Designing an antibody against a stress-response A/B barrel protein

A proline in a helical stretch, flanked by alanines and other uncharged residues, marks this site on a stress-response A/B barrel domain-containing protein from Microbacteriaceae. The binder is an antibody Fv with a heavy chain, VH, and a light chain, VL. All structures and binding effects here are computed, not measured in a laboratory.

Target sequence: MAVRHIVSWKMNGETAEVRAHQATEIAEALRALPATVPGILALDVHLNELNAEANWDLVLVSDHADQAALDVYATHPDHLEVVALVKERSAGRAGVDFEV

Starting design: VH: DVQLQESGPSLVKPSQTLSLTCSVTGDSIKASAMSWIRKFPGNRLEYMGYVIYRGKTGYNPSLKSRISITRDTSKNQYYLDLNSVTTEDTATYYCANPNLDYWGQGTLVTVSA VL: DIVLTQSPATLSVTPGNSVSLSCRASQSISSNLHWYQQKSHESPRLLIKATSYLESGIPSRFSGSGSGTDFTLSINSVETEDFGMYFCQQYESKIKTFGGGTKLEIK

Folding the sequences together gives this model.
Amino acid sequence: MAVRHIVSWKMNGETAEVRAHQATEIAEALRALPATVPGILALDVHLNELNAEANWDLVLVSDHADQAALDVYATHPDHLEVVALVKERSAGRAGVDFEV
Amino acid sequence: DVQLQESGPSLVKPSQTLSLTCSVTGDSIKASAMSWIRKFPGNRLEYMGYVIYRGKTGYNPSLKSRISITRDTSKNQYYLDLNSVTTEDTATYYCANPNLDYWGQGTLVTVSA
Amino acid sequence: DIVLTQSPATLSVTPGNSVSLSCRASQSISSNLHWYQQKSHESPRLLIKATSYLESGIPSRFSGSGSGTDFTLSINSVETEDFGMYFCQQYESKIKTFGGGTKLEIK
């Protein structure tokens, strides 16, 4: 069963301009992962475009062939570099994983 | 959608440097990384390498001392430089996104005296 | 280097018949294999990703199977637009490799 991995983040910048820059930087890093991380069926990143006062800043939607493929992604050194980037810029994380 | 277009010289002399540009149009943020691939006469495909976030690269070992892949995010462009070419570098050159699910049109480069 | 060996090199088929194309990897690549079609004067077109996942817009007569080292692309009831080159490609490693290709031609 394929697994869909969804993660939203809230950026920690002091201004909307800084948070938009942080989100853009993270999106660029995430979108590069399919070049080096095996087992990704699809990976899409969307920046928040509407309702900024209520909404968080970006969302990752990725599909993986199974749980083992998601585990490879989660522990891959290139992904861990992005995790470190996010950790320095994030005020919140919410994740949901489900079979599709 | 993202569109990719290769450009550069169609003829290069042996021992020179082959330099190609991949121009990105459409949603440039989705093209945050780029790969270069070439197809030789006789239909053999060779993955050349990639450039990703912060300019990090990986190169095919068969090319490692001759190849450089770079990017200019302000121009939405990616570059391939291949040094010291020989006639064996004659090929059609493609750029492609990280998933290799969309490719540029390709540009034929002939290396000849 | 992960070597992909495709067979046969050329496959002649009458439209309406079904065919299978083989790709064998020199070491396990799990299911990290894509299939591409390339027609004359065109860029490669992704058909199947991760061994068996049909890319959007690709006809359902195409299917993929296998794991580890042995992979198959199947075309059920070949149509005239299916003729061309077919390549497998592994993405287990950062430096991708391609098979030598199978030419599918009209008999």

Numbering runs sequentially along each chain, without an antibody scheme. Binder residues carry a VH or VL label, and unlabelled residues, such as that proline, Pro34, belong to the target. Each round is compared with the parent, the best design so far.

Round 1. Problem: Given VH N99L, would the binder hold the target more firmly? Solution: Yes, more firmly, the prediction says. VH Asn99 in CDR-H3 rests against Pro34 alone, while leucine also reaches Ile40 and Ala42. A nonpolar side chain probably suits this hydrophobic patch better than a polar amide does. The change is carried forward.

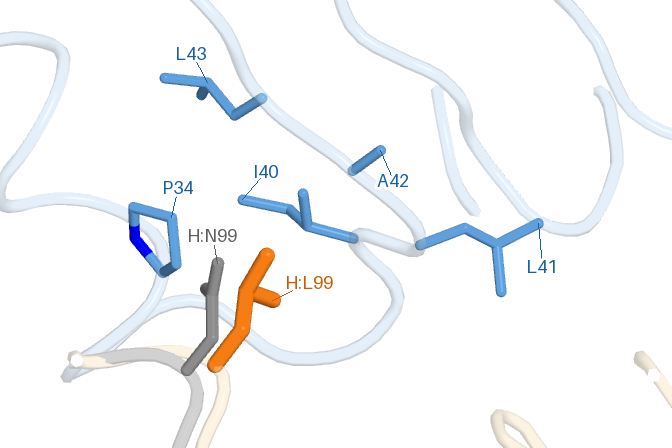
VH N99L is shown with the old side chain gray, the new one orange, and target residues including Pro34, Ile40 and Ala42 blue. In every panel, a dashed line is a polar contact in that particular model; the discussion ignores those that don't recur across predictions.

Round 2. Problem: Does VL E92F weaken or strengthen binding? Solution: Neither; predicted binding is steady. VL Glu92 in CDR-L3 only grazes Pro38, and phenylalanine does the same. With so little contact, trading a charge for a ring seems to matter little. The parent stays.

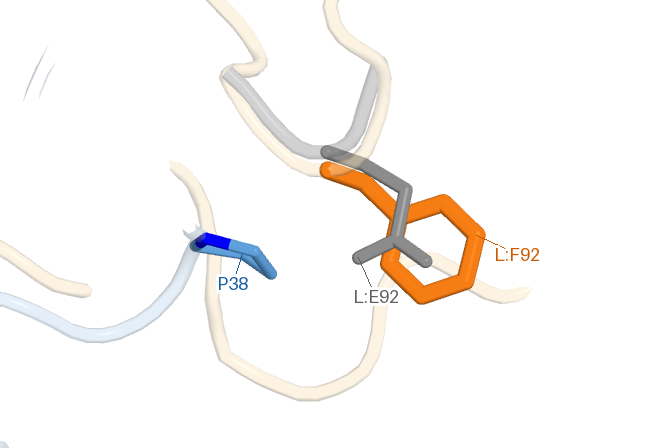
VL E92F is shown with target Pro38.

Round 3. Problem: Would you keep the VH P98R variant or drop it? Solution: Drop it; predicted binding suffers badly. VH Pro98 in CDR-H3 lies against Pro34 and Ala35. The variant cannot be placed reliably on the target, so its contacts are unknown. A long, charged side chain may simply not fit where the compact ring meets this nonpolar surface.

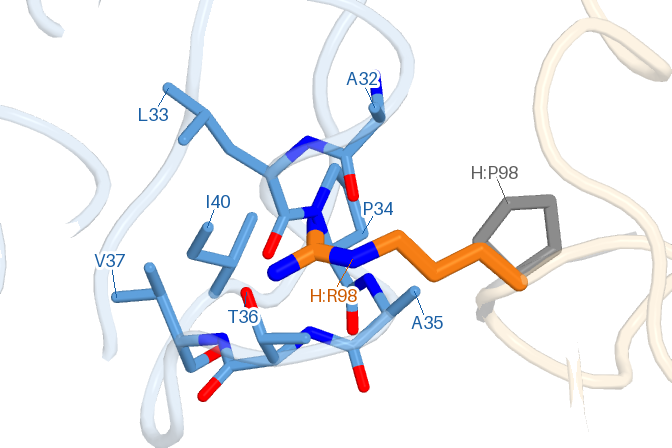
VH P98R is laid onto the parent's pose, with target residues including Pro34 and Ala35.

Round 4. Problem: If I introduce VL K49Y, does binding go down? Solution: Yes, predicted binding drops sharply. The framework residue VL Lys49 donates a hydrogen bond to the backbone of Leu41. Tyrosine leans on Leu41 without that bond, and elsewhere the salt bridge from VH Arg54 to Glu25 disappears. Packing appears to be a poor substitute for the backbone bond, though the distant loss may contribute. The parent stays.

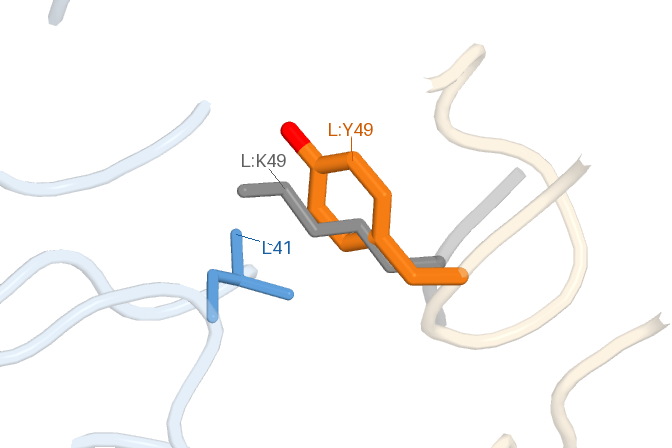
VL K49Y is shown with target Leu41.

Round 5. Problem: If the binder carried VL K49P, would its binding get stronger? Solution: No, it is predicted to weaken instead. Proline also touches Leu41, but its side chain cannot donate a hydrogen bond. Both replacements lose the bond and fare worse, which suggests that it matters. VL Lys49 remains.

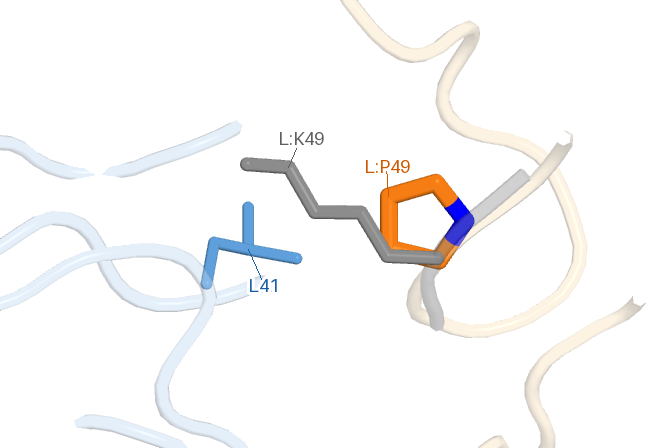
VL K49P is shown with target Leu41.

Round 6. Problem: Would VH L99K strengthen the binder's grip? Solution: No, it greatly weakens the modelled grip. Lysine keeps the contact with Pro34 but gives up Ile40 and Ala42, and the bridge from VH Arg54 to Glu25 is lost again. Placing a charge on a hydrophobic patch, away from water, is probably costly. VH Leu99 remains.

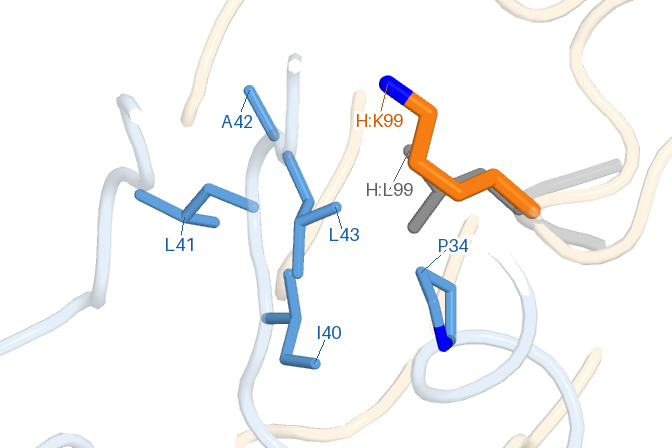
VH L99K is shown with target residues including Pro34, Ile40 and Ala42.

Round 7. Problem: Given VH Y50R, would the binder hold on more firmly? Solution: No, far less firmly in the prediction. VH Tyr50 in CDR-H2 sits against Thr36, whereas the arginine variant has no dependable pose. Replacing a flat ring with a flexible, charged chain may spoil the fit, but there are no new contacts to confirm this. The parent stays.

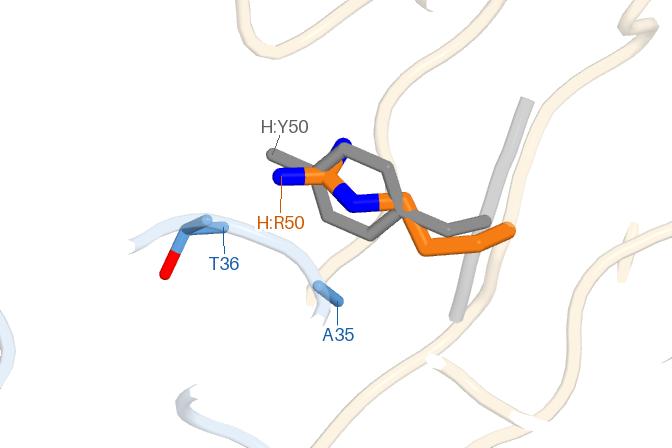
VH Y50R is shown with target Ala35 and Thr36.

Round 8. Problem: Does VL N32Q + VL E92P weaken or strengthen binding? Solution: It weakens predicted binding greatly. VL Asn32 in CDR-L1 hydrogen-bonds to the backbone of Gly39, while the longer glutamine merely brushes Pro38 and Gly39. VL Pro92 skims Pro38 as the glutamate does, and nearby VL Lys94 loses its salt bridge with Asp78. The missing backbone bond or a loop constrained by proline could be responsible, and the pair cannot separate these causes. Neither change is kept.

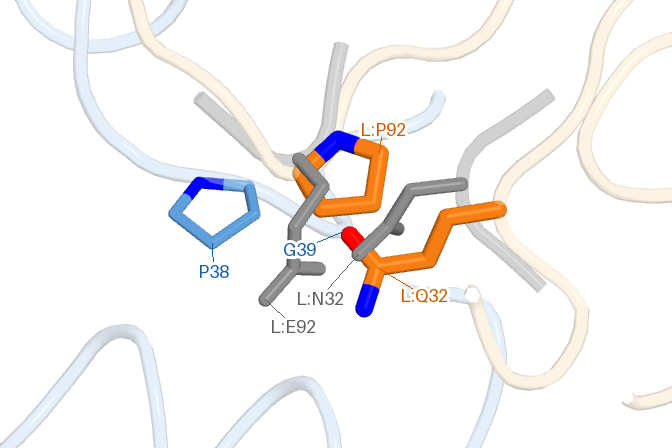
VL N32Q + VL E92P is shown with target Pro38 and Gly39.

Round 9. Problem: Would you keep or drop VH I52L + VL N32R? Solution: Drop it; computed binding suffers severely. In the parent, VH Ile52 in CDR-H2 touches Ala32 and VL Asn32 bonds to the Gly39 backbone. The variant yields no trustworthy placement, so contacts cannot explain the loss, and this round alone cannot assign it to either change.

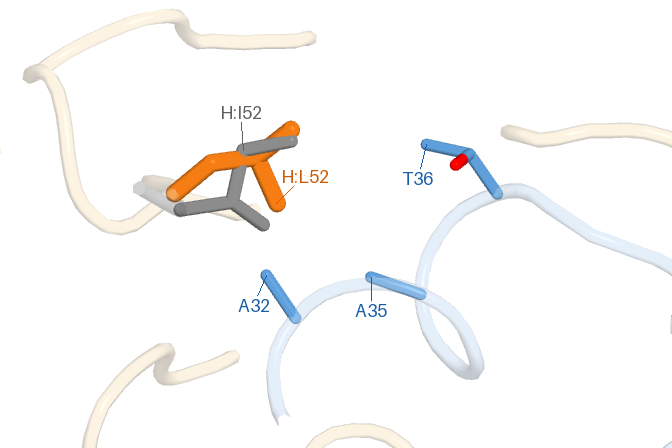
The VH I52L change is shown with target Ala32, Ala35 and Thr36.

Round 10. Problem: If I introduce VH L99R, does binding go down? Solution: Yes, it is predicted to drop steeply. Arginine contacts Pro34, Leu41 and Ala42 and even hydrogen-bonds to the Leu41 backbone, but it loses Ile40. Taken with the lysine result, this suggests that a new bond cannot repay the cost of positive charge on this patch. Of the residues tried here, only leucine packs against Ile40, and it stays.

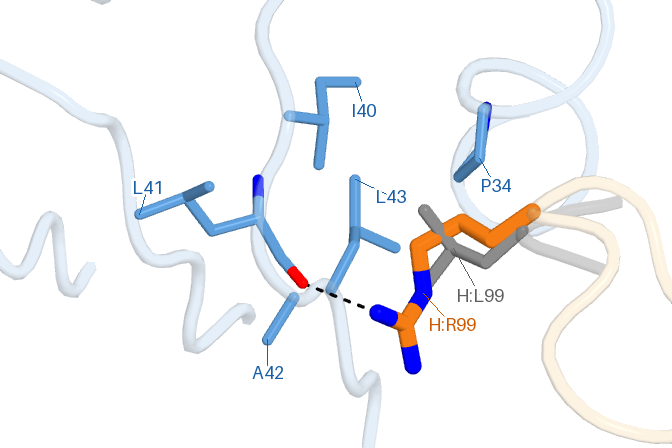
VH L99R is shown with target residues including Pro34, Ile40, Leu41 and Ala42.

Round 11. Problem: If the binder carried VL Y91H, would its binding get stronger? Solution: Yes, it is expected to get stronger. VL Tyr91 in CDR-L3 lies against Pro38 and Gly39 in a target loop. The smaller histidine instead hydrogen-bonds to the backbone of Ala35. Giving that backbone a polar partner seems worth more than the tyrosine's packing. This variant becomes the parent.

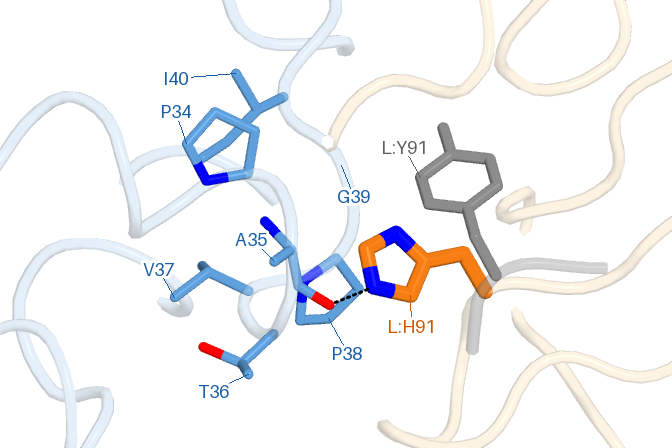
VL Y91H is shown with the target stretch from Pro34 to Ile40.

Round 12. Problem: Would VH R54H strengthen the grip? Solution: No, predicted binding stays roughly where it is. In this parent, VH Arg54 in CDR-H2 sits near the similarly charged Arg89. Histidine makes no lasting target contact, while VH Ser32 gains contact with Glu28. Any relief from repulsion is apparently too small to show, and the parent stays.

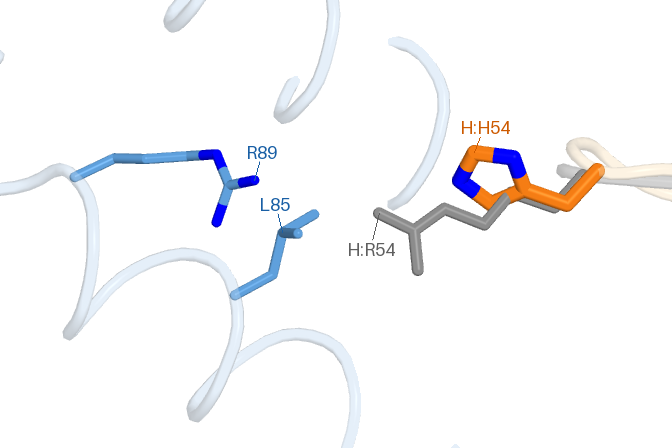
VH R54H is shown with target Leu85 and Arg89.

Round 13. Problem: Given VH I52L alone, would the binder hold on more firmly? Solution: No, about as firmly as before, by prediction. The side chain's contact moves from Ala32 to Thr36, while VH Ser32 picks up Glu28 and VL His91 picks up Pro38. Either nonpolar isomer seems acceptable, and the parent stays. This points to VL N32R as the likelier cause of the loss in round 9, although the parent has changed since then.

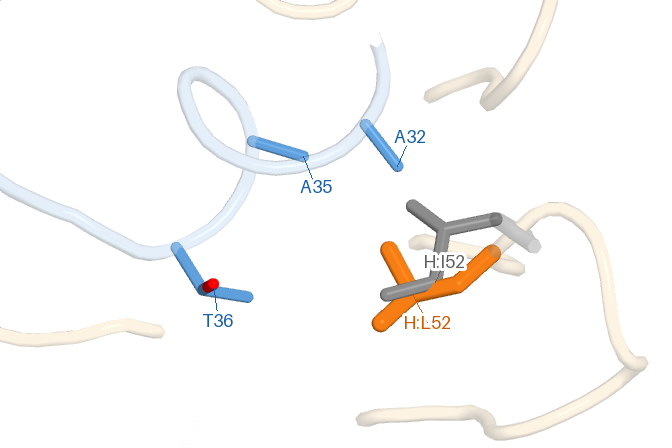
VH I52L is shown with target Ala32, Ala35 and Thr36.

Round 14. Problem: Does VH Y53W + VL K96R weaken or strengthen binding? Solution: It strengthens predicted binding. VH Tyr53 in CDR-H2 covers Glu28, Ala29 and Leu85, and the broader tryptophan adds Glu81 and Val82 on the same helical surface. VL Lys96 in CDR-L3 hydrogen-bonds to the Ala35 backbone, and arginine's forked tip reaches the Pro34 backbone too. Wider packing, added bonding or both may explain the gain, since neither change is tested alone. Both are carried forward.

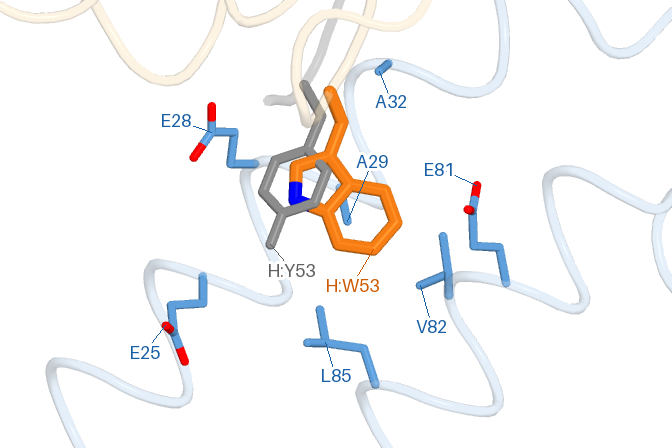
The VH Y53W change is shown with target residues including Glu28, Ala29, Glu81, Val82 and Leu85.

Round 15. Problem: Would you keep the VH Y50F variant or drop it? Solution: Either way; modelled binding hardly shifts. Phenylalanine meets Thr36 as tyrosine does. Set beside the arginine result, this suggests that the ring matters more than its hydroxyl. VL Lys94 loses its Thr36 contact and its Asp78 salt bridge without evident cost, so that bridge may be dispensable. The parent stays.

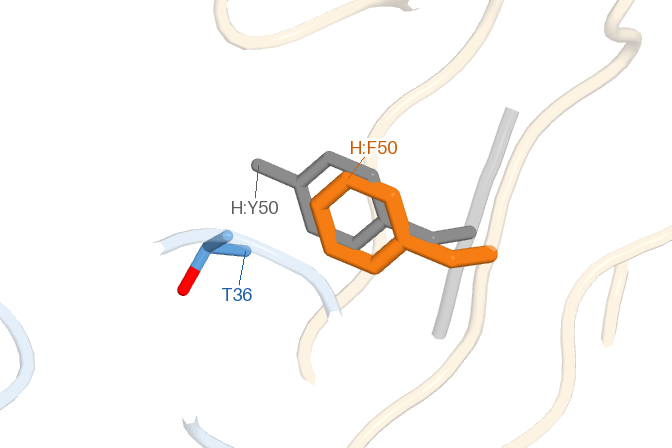
VH Y50F is shown with target Thr36.

The best design comes from round 14 and carries VH Y53W + VH N99L + VL Y91H + VL K96R. It is predicted to bind far better than the starting design, and its interface is modelled with confidence.

Final design: VH: DVQLQESGPSLVKPSQTLSLTCSVTGDSIKASAMSWIRKFPGNRLEYMGYVIWRGKTGYNPSLKSRISITRDTSKNQYYLDLNSVTTEDTATYYCANPLLDYWGQGTLVTVSA VL: DIVLTQSPATLSVTPGNSVSLSCRASQSISSNLHWYQQKSHESPRLLIKATSYLESGIPSRFSGSGSGTDFTLSINSVETEDFGMYFCQQHESKIRTFGGGTKLEIK

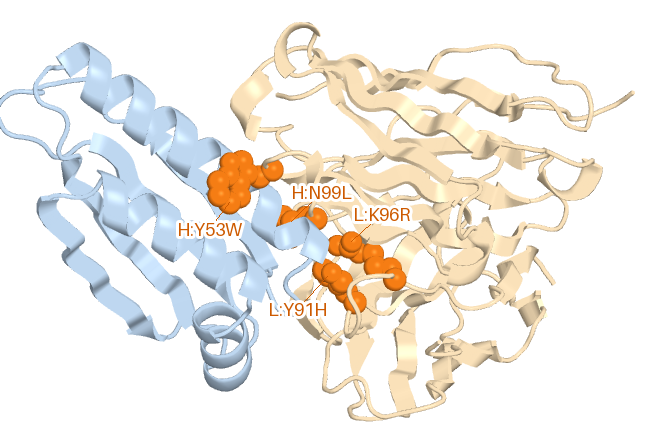
The whole final complex is shown with the target pale blue, the binder pale orange, and side chains that differ from the start as orange spheres.

What does this target want from a binder? The predictions favor nonpolar cover around Pro34: leucine at VH 99 reaching Ile40, compact proline at VH 98 against Pro34 and Ala35, an aromatic ring at VH 50 against Thr36, and isoleucine or leucine at VH 52.

They also favor side chains that hydrogen-bond to the target's backbone: VL Lys49 to Leu41, VL His91 to Ala35 and, on the evidence of paired changes, VL Asn32 to Gly39. VL Arg96 at the Pro34 and Ala35 backbone and VH Trp53 across the helical surface are favored as a pair.

The predictions offer little reward for phenylalanine at VL 92 or histidine at VH 54, which have scant contact with the target. They argue against trading away the backbone bond at VL 49, probably against lengthening VL 32, and strongly against placing positive charge at VH 50, 98 or 99.